# Varying a minibinder against ribosomal protein uL24

An exposed isoleucine sits on a loop of the target, large ribosomal subunit protein uL24, forming a hydrophobic patch with nearby leucine, methionine and proline side chains. A 69-residue helical minibinder is modelled across it.

Target sequence: MARTKVHVRKGDTVLVITGKNAGKKGKVISVIPAKSRVVVEGVNVVKRHTKPTRKMPQGGIVEKEAPIHSSNVMLFCGKCNSPTRVGKKFLEDGEKVRVCKRCGETI

Starting binder: SSYDERLLERMLRVLRRFVRRAKRRGMSLRQTLAEMRRLLRTDREGRRYAEEFGVEAVLAFVEHFFEYH

Here is the predicted structure of the unmutated complex.
């Protein structure tokens, strides 16, 4: 199975670390686990032609974020203000939560 | 979050190459991180990366590249 390698979730802020978008930071707007892909706000924006409608009979061109491979991003910890690795911690009730490996705070 | 984007991009290229070379030499993750930690103390460019981004952030990049690239 080609899923389970996605280390970030929808809503996480991430830094792009490889590819043409390296250096960009943005919020994850969706995750595609089956393909190990993520869509990040403002990252890998491509142009698409829209279908003609009554309001826009010629159609138009819209910009939309295309997926990138999840290996191209790292979690960005707002408390550390730094890219970080995702860690796991068990709470007193046995629940497992994601934490910033740098500062230990829950993500 | 006022990283110099050009310095960051340069560092990421250097780190990716460093990890690729370490893997070709058969180094473990532990050995790779130890070598990078040493370079961040001893190498002029390494010291600049540690100053600008922090030692732990640089090591996090190395670990990520080792795991995913």
């Amino acid at each position: 199975m080609a899923r389970t390698k996605v280390h970030v979730r929808k809503g996480d802020t991430v830094l792009v670390i490889t590819g043409k978008n390296a250096g960009k930071k943005g919020k994850v707007i969706s995750v595609i686990p089956a393909k190990s892909r993520v869509v990040v706000e403002g990252v890998n924006v491509v142009k698409r032609h829209t279908k003609p409608t009554r309001k826009m009979p010629q159609g138009g061109i819209v910009e939309k974020e295309a997926p990138i491979h999840s290996s191209n991003v790292m979690l960005f910890c707002g408390k550390c203000n730094s890219p970080t690795r995702v860690g796991k911690k068990f709470l007193e009730d046995g629940e497992k939560v994601r934490v910033c490996k740098r500062c230990g705070e829950t993500i | 979050s006022s990283y110099d984007e050009r310095l960051l991009e340069r560092m990421l290229r250097v780190l990716r190459r460093f990890v690729r070379r370490a893997k070709r030499r058969g180094m473990s993750l532990r050995q790779t991180l130890a070598e990078m930690r040493r370079l961040l103390r001893t190498d002029r460019e390494g010291r600049r990366y540690a100053e600008e981004f922090g030692v732990e952030a640089v090591l996090a990049f190395v670990e990520h590249f080792f795991e995913y690239h």

Every structure and every effect on binding here is computed, not measured.

Initially, the binder's first helix brings Leu8 and Leu12 against the target's Leu15 and Ile17. Its fourth helix lays Phe61, His64 and Phe65 around that isoleucine, while Glu63 and Glu67 pair with the target's Arg85. The binder ends with Tyr68 and His69 against the target's Ser71.

## 1. Histidine in place of Leu12

This change in the first helix seems to hurt predicted binding. Leucine rests against the target's Ile17, whereas the histidine variant cannot be placed reliably. A polar ring is probably a poor partner for that aliphatic side chain. The starting design remains the running best.

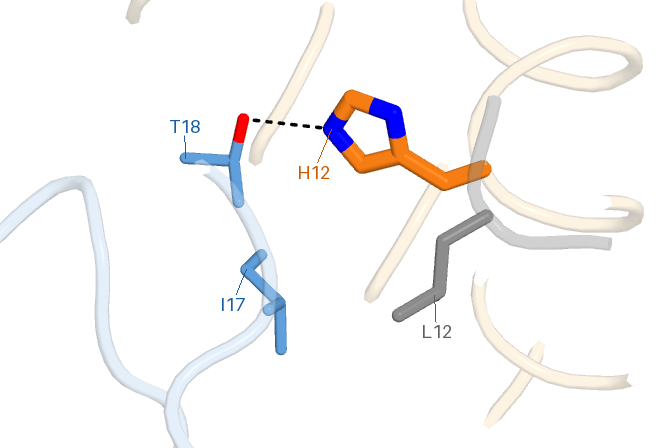
Histidine (orange) in place of Leu12 (gray), with the target's Ile17 and Thr18 in blue. The close-ups each come from a single predicted structure, whose polar contacts are dashed; the text follows the consensus of the predictions, so the two can differ.

## 2. Tyrosine in place of Glu56

Set against the running best, the tyrosine variant is predicted to bind better. Glutamate, early in the fourth helix, has no lasting partner on the target. Tyrosine lies against the target's Thr84 and Arg102, hydrogen bonding to the threonine and to the arginine's backbone, and the binder's Ala57 now meets the target's Pro83. The gain may come from widening the interface, and the change is carried forward.

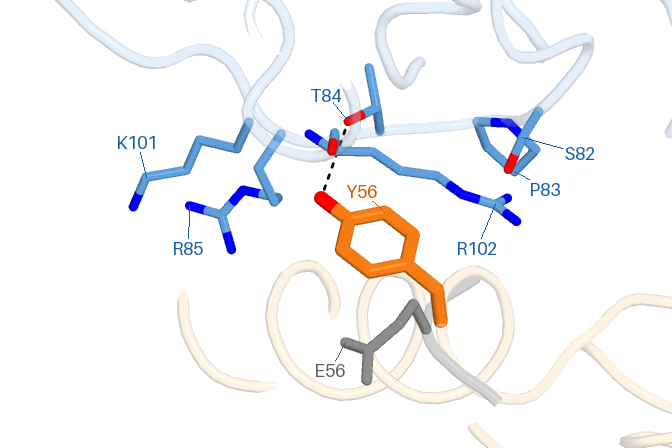
Tyrosine in place of Glu56, near the target's Pro83, Thr84 and Arg102.

## 3. Aspartate in place of His64, leucine in place of Tyr68

Together, these changes greatly weaken predicted binding. His64 fits among the target's Ile17, Ser71 and Met74 and hydrogen bonds to the serine's backbone, while Tyr68 leans on the same serine. The variant has no dependable binding arrangement. Burying a carboxylate could be costly, but either change may be responsible, and both are dropped.

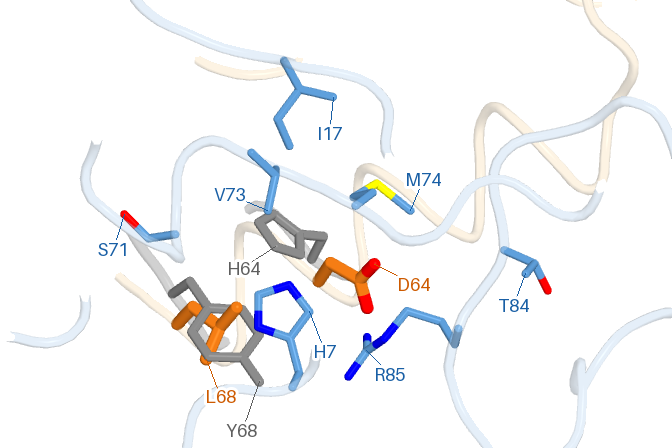
Aspartate in place of His64 and leucine in place of Tyr68, laid onto the earlier pose beside the target's Ile17, Ser71 and Met74.

## 4. Serine in place of His64

With serine here, the binder is expected to bind less strongly. Serine still touches the target's Met74 but gives up Ile17 and Ser71, including the backbone hydrogen bond. The binder's Tyr56 and Phe65 also lose their packing against the target's Thr84 and Thr18, respectively. Serine appears too short for this site.

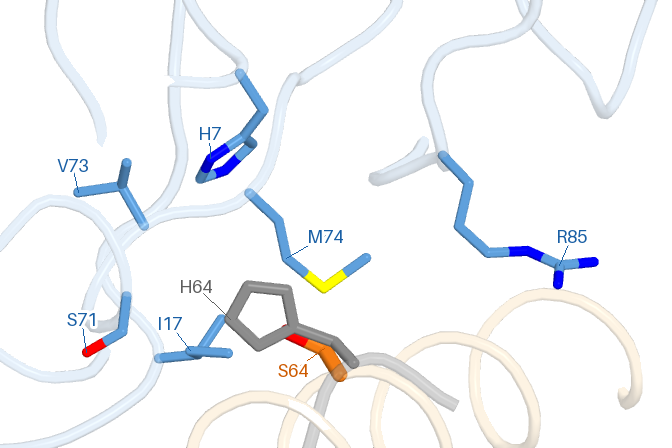
Serine in place of His64, with the target's Ile17, Ser71 and Met74.

## 5. Tryptophan in place of His64

The tryptophan change seems to hurt in the model. The larger ring keeps histidine's contacts and adds the target's His7 and Arg85. The binder's Ser1 and Leu8 also gain contacts, though its His69 stops packing against the target's Ser71. Perhaps the bulk shifts the binder's seating, but the contacts alone do not explain the loss. Histidine stays.

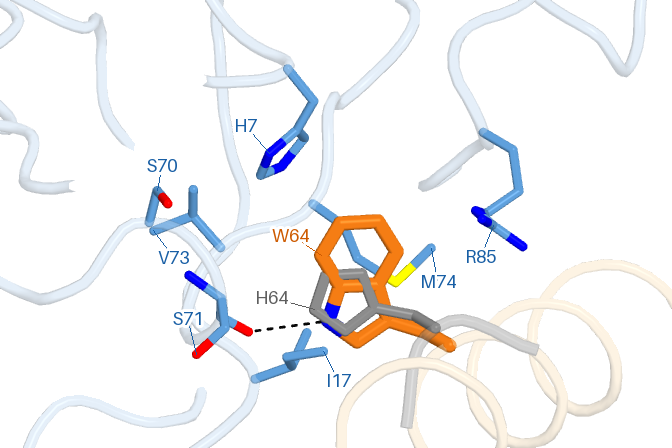
Tryptophan in place of His64, among the target's His7, Ile17, Ser71, Met74 and Arg85.

## 6. Leucine in place of Glu63

The leucine variant is about level with the running best in predicted binding. Glutamate both lies along the target's Arg85 and forms a salt bridge with it, and leucine keeps only the packing. This charge pair seems dispensable, possibly because the binder's Glu67 can engage the same arginine. Without a gain, Glu63 stays.

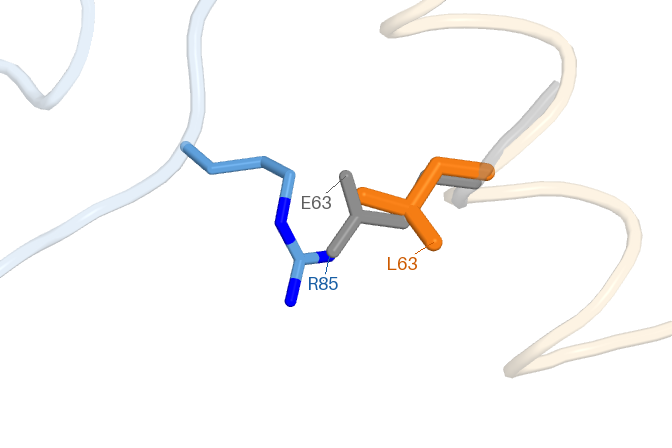
Leucine in place of Glu63, beside the target's Arg85.

## 7. Valine in place of Phe61

Valine greatly strengthens predicted binding. Phenylalanine spans the target's Leu15, Ile17, Met74 and Pro83, while valine reaches only Met74 and Pro83. On the binder's first helix, however, Leu12 now meets the target's Ala22, and Arg16 hydrogen bonds to the target's Thr18. The ring may prop the surfaces apart, where a smaller side chain lets them settle. This becomes the running best.

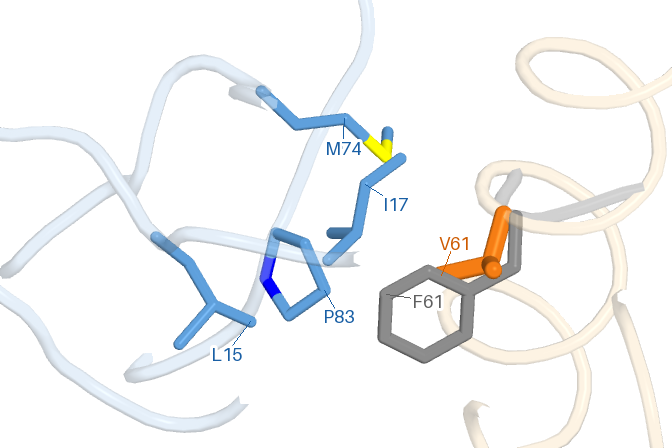
Valine in place of Phe61, facing the target's Leu15, Ile17, Met74 and Pro83.

## 8. Tryptophan in place of Phe65

Given tryptophan here, the binder is predicted to hold the target less tightly. Both rings touch the target's Ile17 and Thr18. At the target's Ser71, the binder's His64 gains packing while His69 loses its backbone hydrogen bond. The bigger ring may disturb the end of the helix, so Phe65 stays.

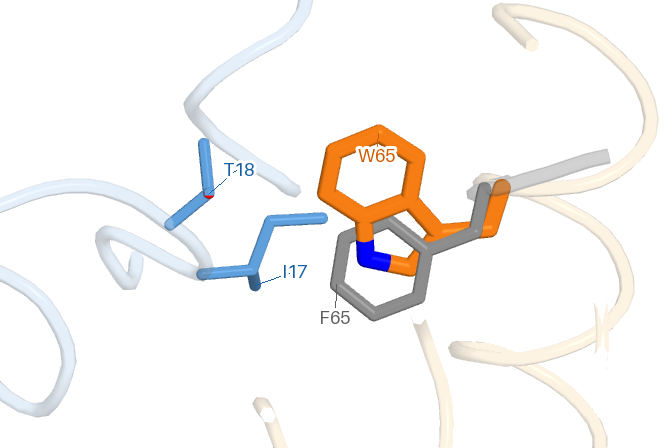
Tryptophan in place of Phe65, with the target's Ile17 and Thr18.

## 9. Arginine in place of Tyr68

The arginine change appears to harm modelled binding. It preserves tyrosine's contact with the target's Ser71 and also reaches the target's His7, so no lost contact explains the result. A flexible cation may be less welcome than an aromatic ring on this basic protein. Tyrosine is retained.

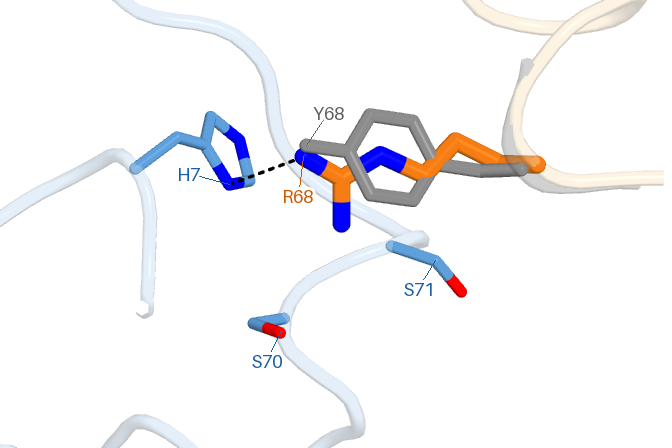
Arginine in place of Tyr68, near the target's His7, Ser70 and Ser71.

## 10. Aspartate in place of Glu63

Compared with the running best, the aspartate variant has essentially the same computed binding. The shorter acid keeps the salt bridge to the target's Arg85 but loses the packing, the reverse of leucine. Neither interaction looks essential by itself, and Glu63 remains.

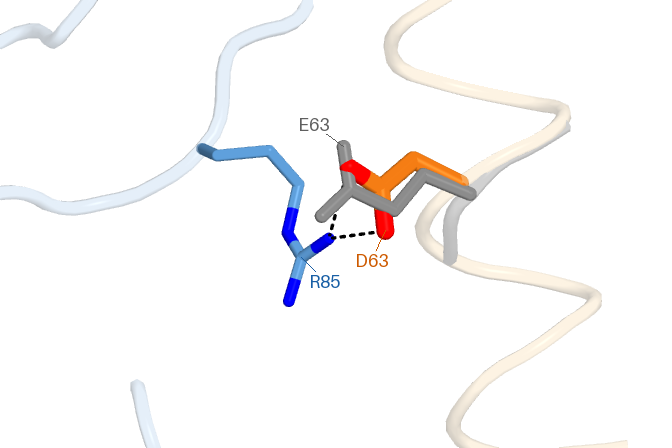
Aspartate in place of Glu63, beside the target's Arg85.

## 11. Tyrosine in place of Phe53, lysine in place of Ala57

This pair sharply weakens predicted binding. Position 53, on the third helix, makes no persistent target contact with either ring. Lysine keeps alanine's contact with the target's Pro83 and extends to Ser82, but the binder's Val61 leaves that proline and Leu12 leaves the target's Ala22. Lysine might act as a wedge, or tyrosine might disturb the binder's own packing. The effects cannot be separated, and neither change is kept.

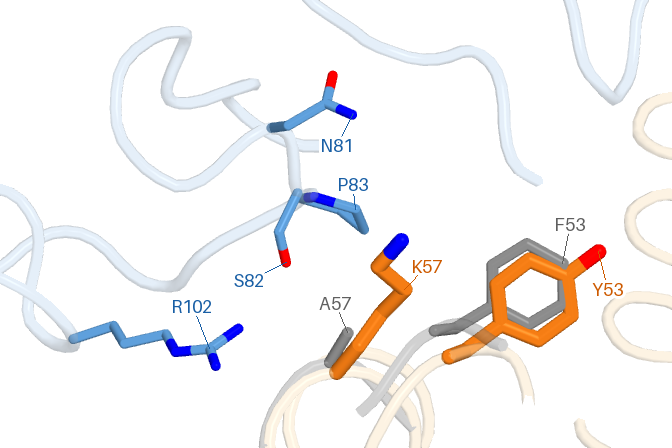
Lysine in place of Ala57 and tyrosine in place of Phe53, with the target's Ser82, Pro83 and Arg102.

## 12. Tyrosine in place of Phe65

With tyrosine here, the binder is expected to bind far less strongly. Phenylalanine covers the target's Ile17 and Thr18, but the variant finds no convincing position on the target. The only addition is a hydroxyl, which plausibly has to shed water without finding a hydrogen bond partner. Phe65 stays.

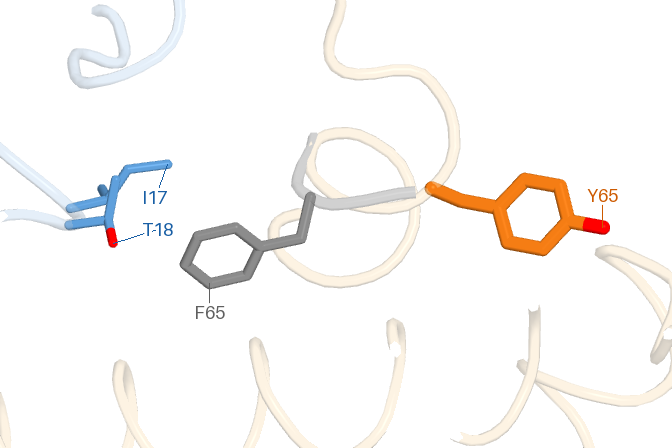
Tyrosine in place of Phe65, laid onto the earlier pose beside the target's Ile17 and Thr18.

## 13. Arginine in place of Glu9, glutamine in place of His69

These changes seem to help predicted binding. Position 9, on the first helix, only grazes the target's Ala22 and Gly23 before and after. Glutamine gives up histidine's packing and backbone hydrogen bond at the target's Ser71, where the binder's His64 gains packing. The binder's Val61 and Phe65 lose touch with the target's Pro83 and Thr18, respectively. The contacts offer no clear explanation, and neither change can be credited alone. Both join the running best.

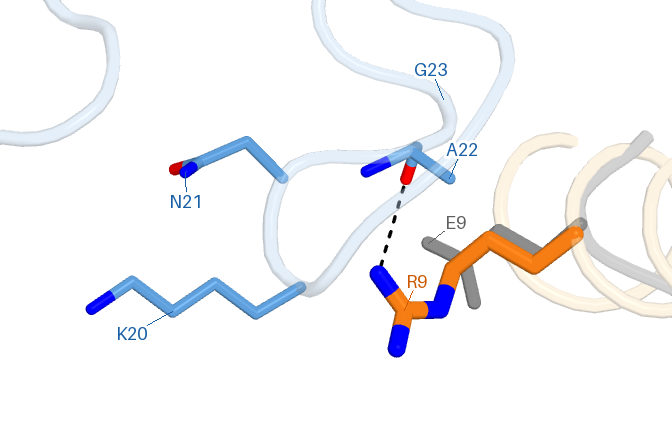
Arginine in place of Glu9, near the target's Ala22 and Gly23.

## 14. Phenylalanine in place of Tyr56

The phenylalanine variant is indistinguishable from the running best in predicted binding. It loses tyrosine's hydrogen bonds and rests on the target's Lys101 and Arg102. Elsewhere, the binder's Tyr68 gains a hydrogen bond to the target's His7, while Arg16 loses its bond to the target's Thr18. The hydroxyl looks optional, though Tyr56 is kept.

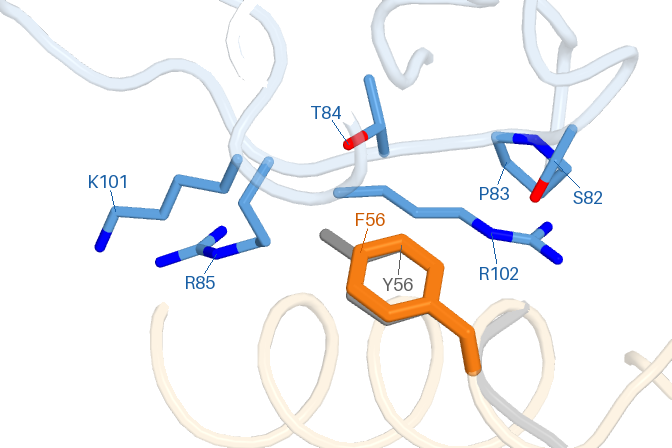
Phenylalanine in place of Tyr56, with the target's Thr84, Lys101 and Arg102.

## 15. Glutamine in place of Tyr56

Glutamine leaves modelled binding about unchanged. It retains only the packing against the target's Arg102. The binder's Tyr68 and Arg16 respond as in the previous step, and Val61 returns to the target's Pro83. Even the ring seems unnecessary, so a neutral side chain that reaches the arginine may suffice. The running best stands.

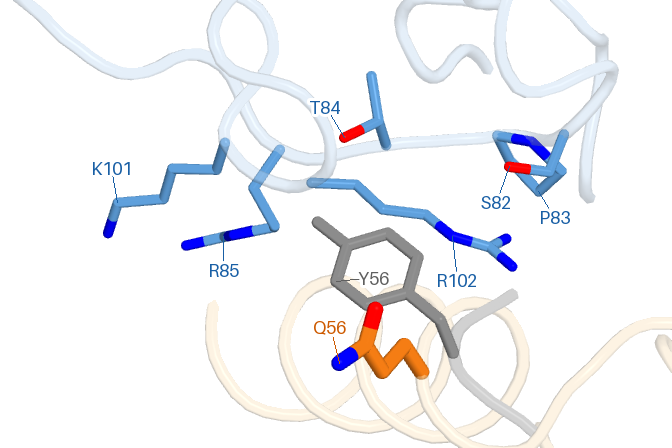
Glutamine in place of Tyr56, with the target's Pro83, Thr84 and Arg102.

## 16. Glutamate in place of Tyr56, methionine in place of Tyr68

With both changes, the binder is predicted to bind much less strongly. Glutamate touches the target's Arg102 but loses Thr84 and tyrosine's hydrogen bonds, while methionine still meets the target's Ser71. Step 2 suggests that glutamate accounts for some of the loss, but methionine's share is unknown. Both tyrosines stay.

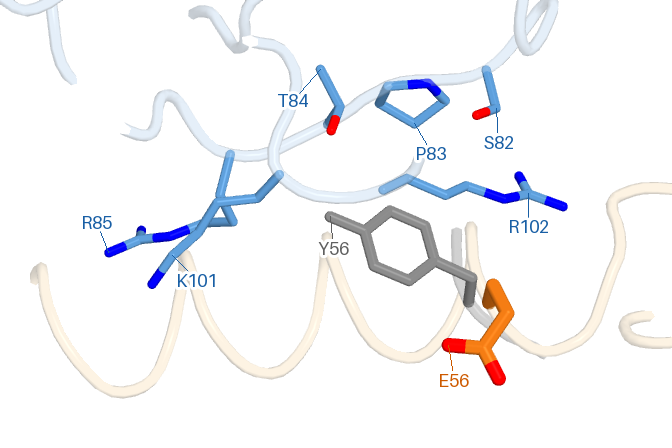
Glutamate in place of Tyr56, near the target's Thr84 and Arg102.

## 17. Methionine in place of Phe65

The methionine change seems to make no real difference to predicted binding. Like phenylalanine, it lies against the target's Ile17. The binder's Val61 regains the target's Pro83, while His64 loses packing at the target's Ser71. Taken with tryptophan and tyrosine, this suggests a preference for a nonpolar side chain of moderate size. Phe65 is retained.

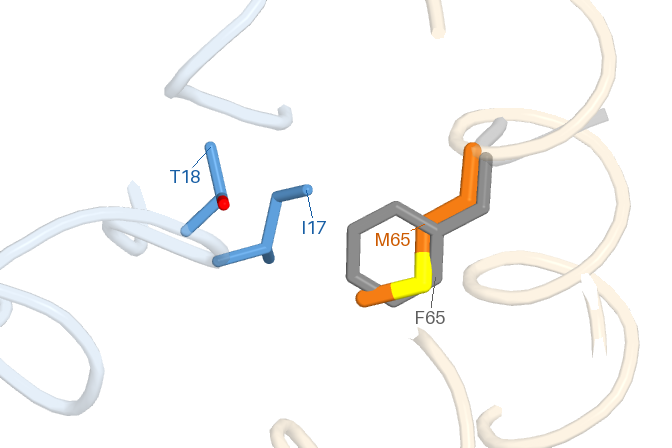
Methionine in place of Phe65, with the target's Ile17 and Thr18.

## 18. Histidine in place of Tyr68

Set against the running best, the histidine variant shows poorer computed binding. Both rings touch the target's Ser71, so the contacts leave the reason open. Tyrosine's larger ring may cover this edge better, and it stays.

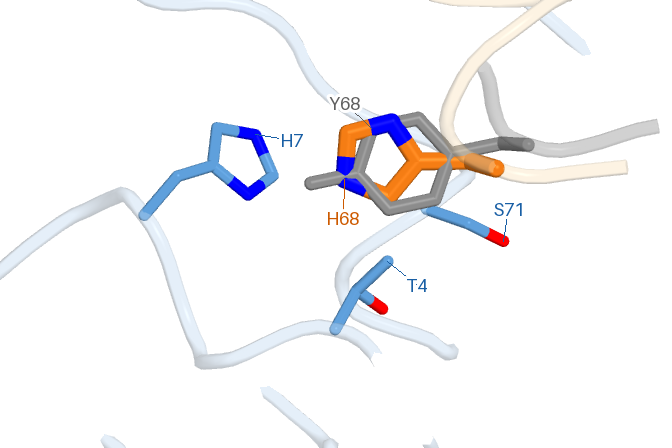
Histidine in place of Tyr68, near the target's Thr4, His7 and Ser71.

## 19. Methionine in place of Ala57

Methionine leaves predicted binding much as it is, touching the target's Pro83 as alanine does. There is apparently room here, so length alone is unlikely to explain the loss with the lysine variant in step 11. Alanine remains.

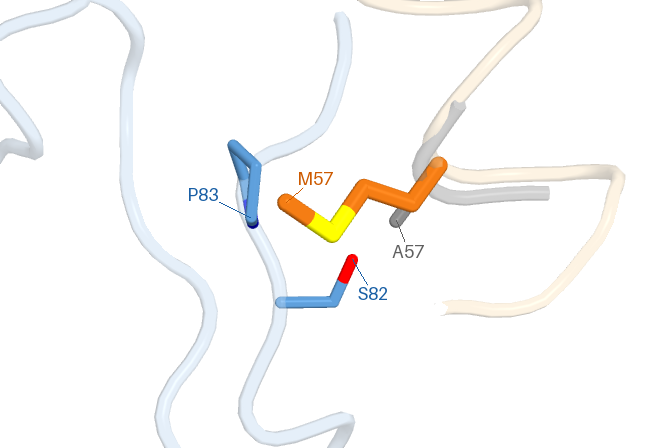
Methionine in place of Ala57, beside the target's Ser82 and Pro83.

## The resulting design and what the target wants

The overall best is the design from step 13, which is predicted to bind far better than the start. It carries arginine in place of Glu9, tyrosine in place of Glu56, valine in place of Phe61 and glutamine in place of His69.

Final binder: SSYDERLLRRMLRVLRRFVRRAKRRGMSLRQTLAEMRRLLRTDREGRRYAEEFGVYAVLAVVEHFFEYQ

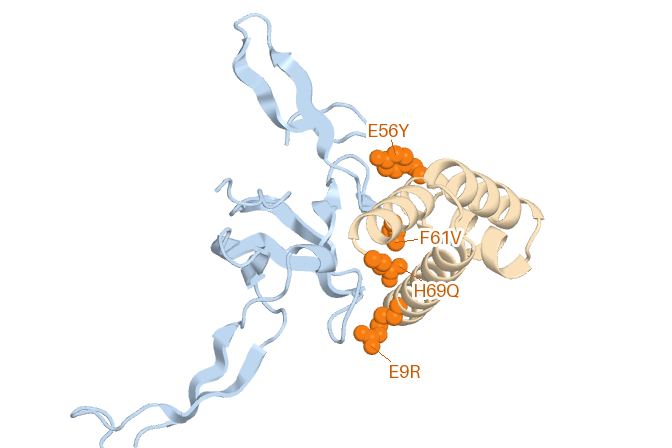
The final complex, with the target pale blue, the binder pale orange and side chains that differ from the start as orange spheres.

The predictions favor a well-fitted nonpolar surface over the target's Leu15, Ile17 and Met74. On the binder, that means Leu8 and Leu12, a compact valine at 61, and phenylalanine or methionine at 65. Histidine suits position 64, combining packing with a hydrogen bond to the backbone of the target's Ser71, and tyrosine is preferred at 68.

Other binder positions look more forgiving. Tyrosine, phenylalanine or glutamine serves at 56, beside the target's Arg102, and alanine or methionine at 57. Position 63 accepts either acid or leucine, at least with Glu67 present to pair with the target's Arg85.

The predictions argue against histidine at 12, glutamate at 56, phenylalanine at 61, serine or tryptophan at 64, tryptophan and especially tyrosine at 65, and arginine or histidine at 68. At the center of this site, they favor a side chain that fits over one that simply touches more of the target.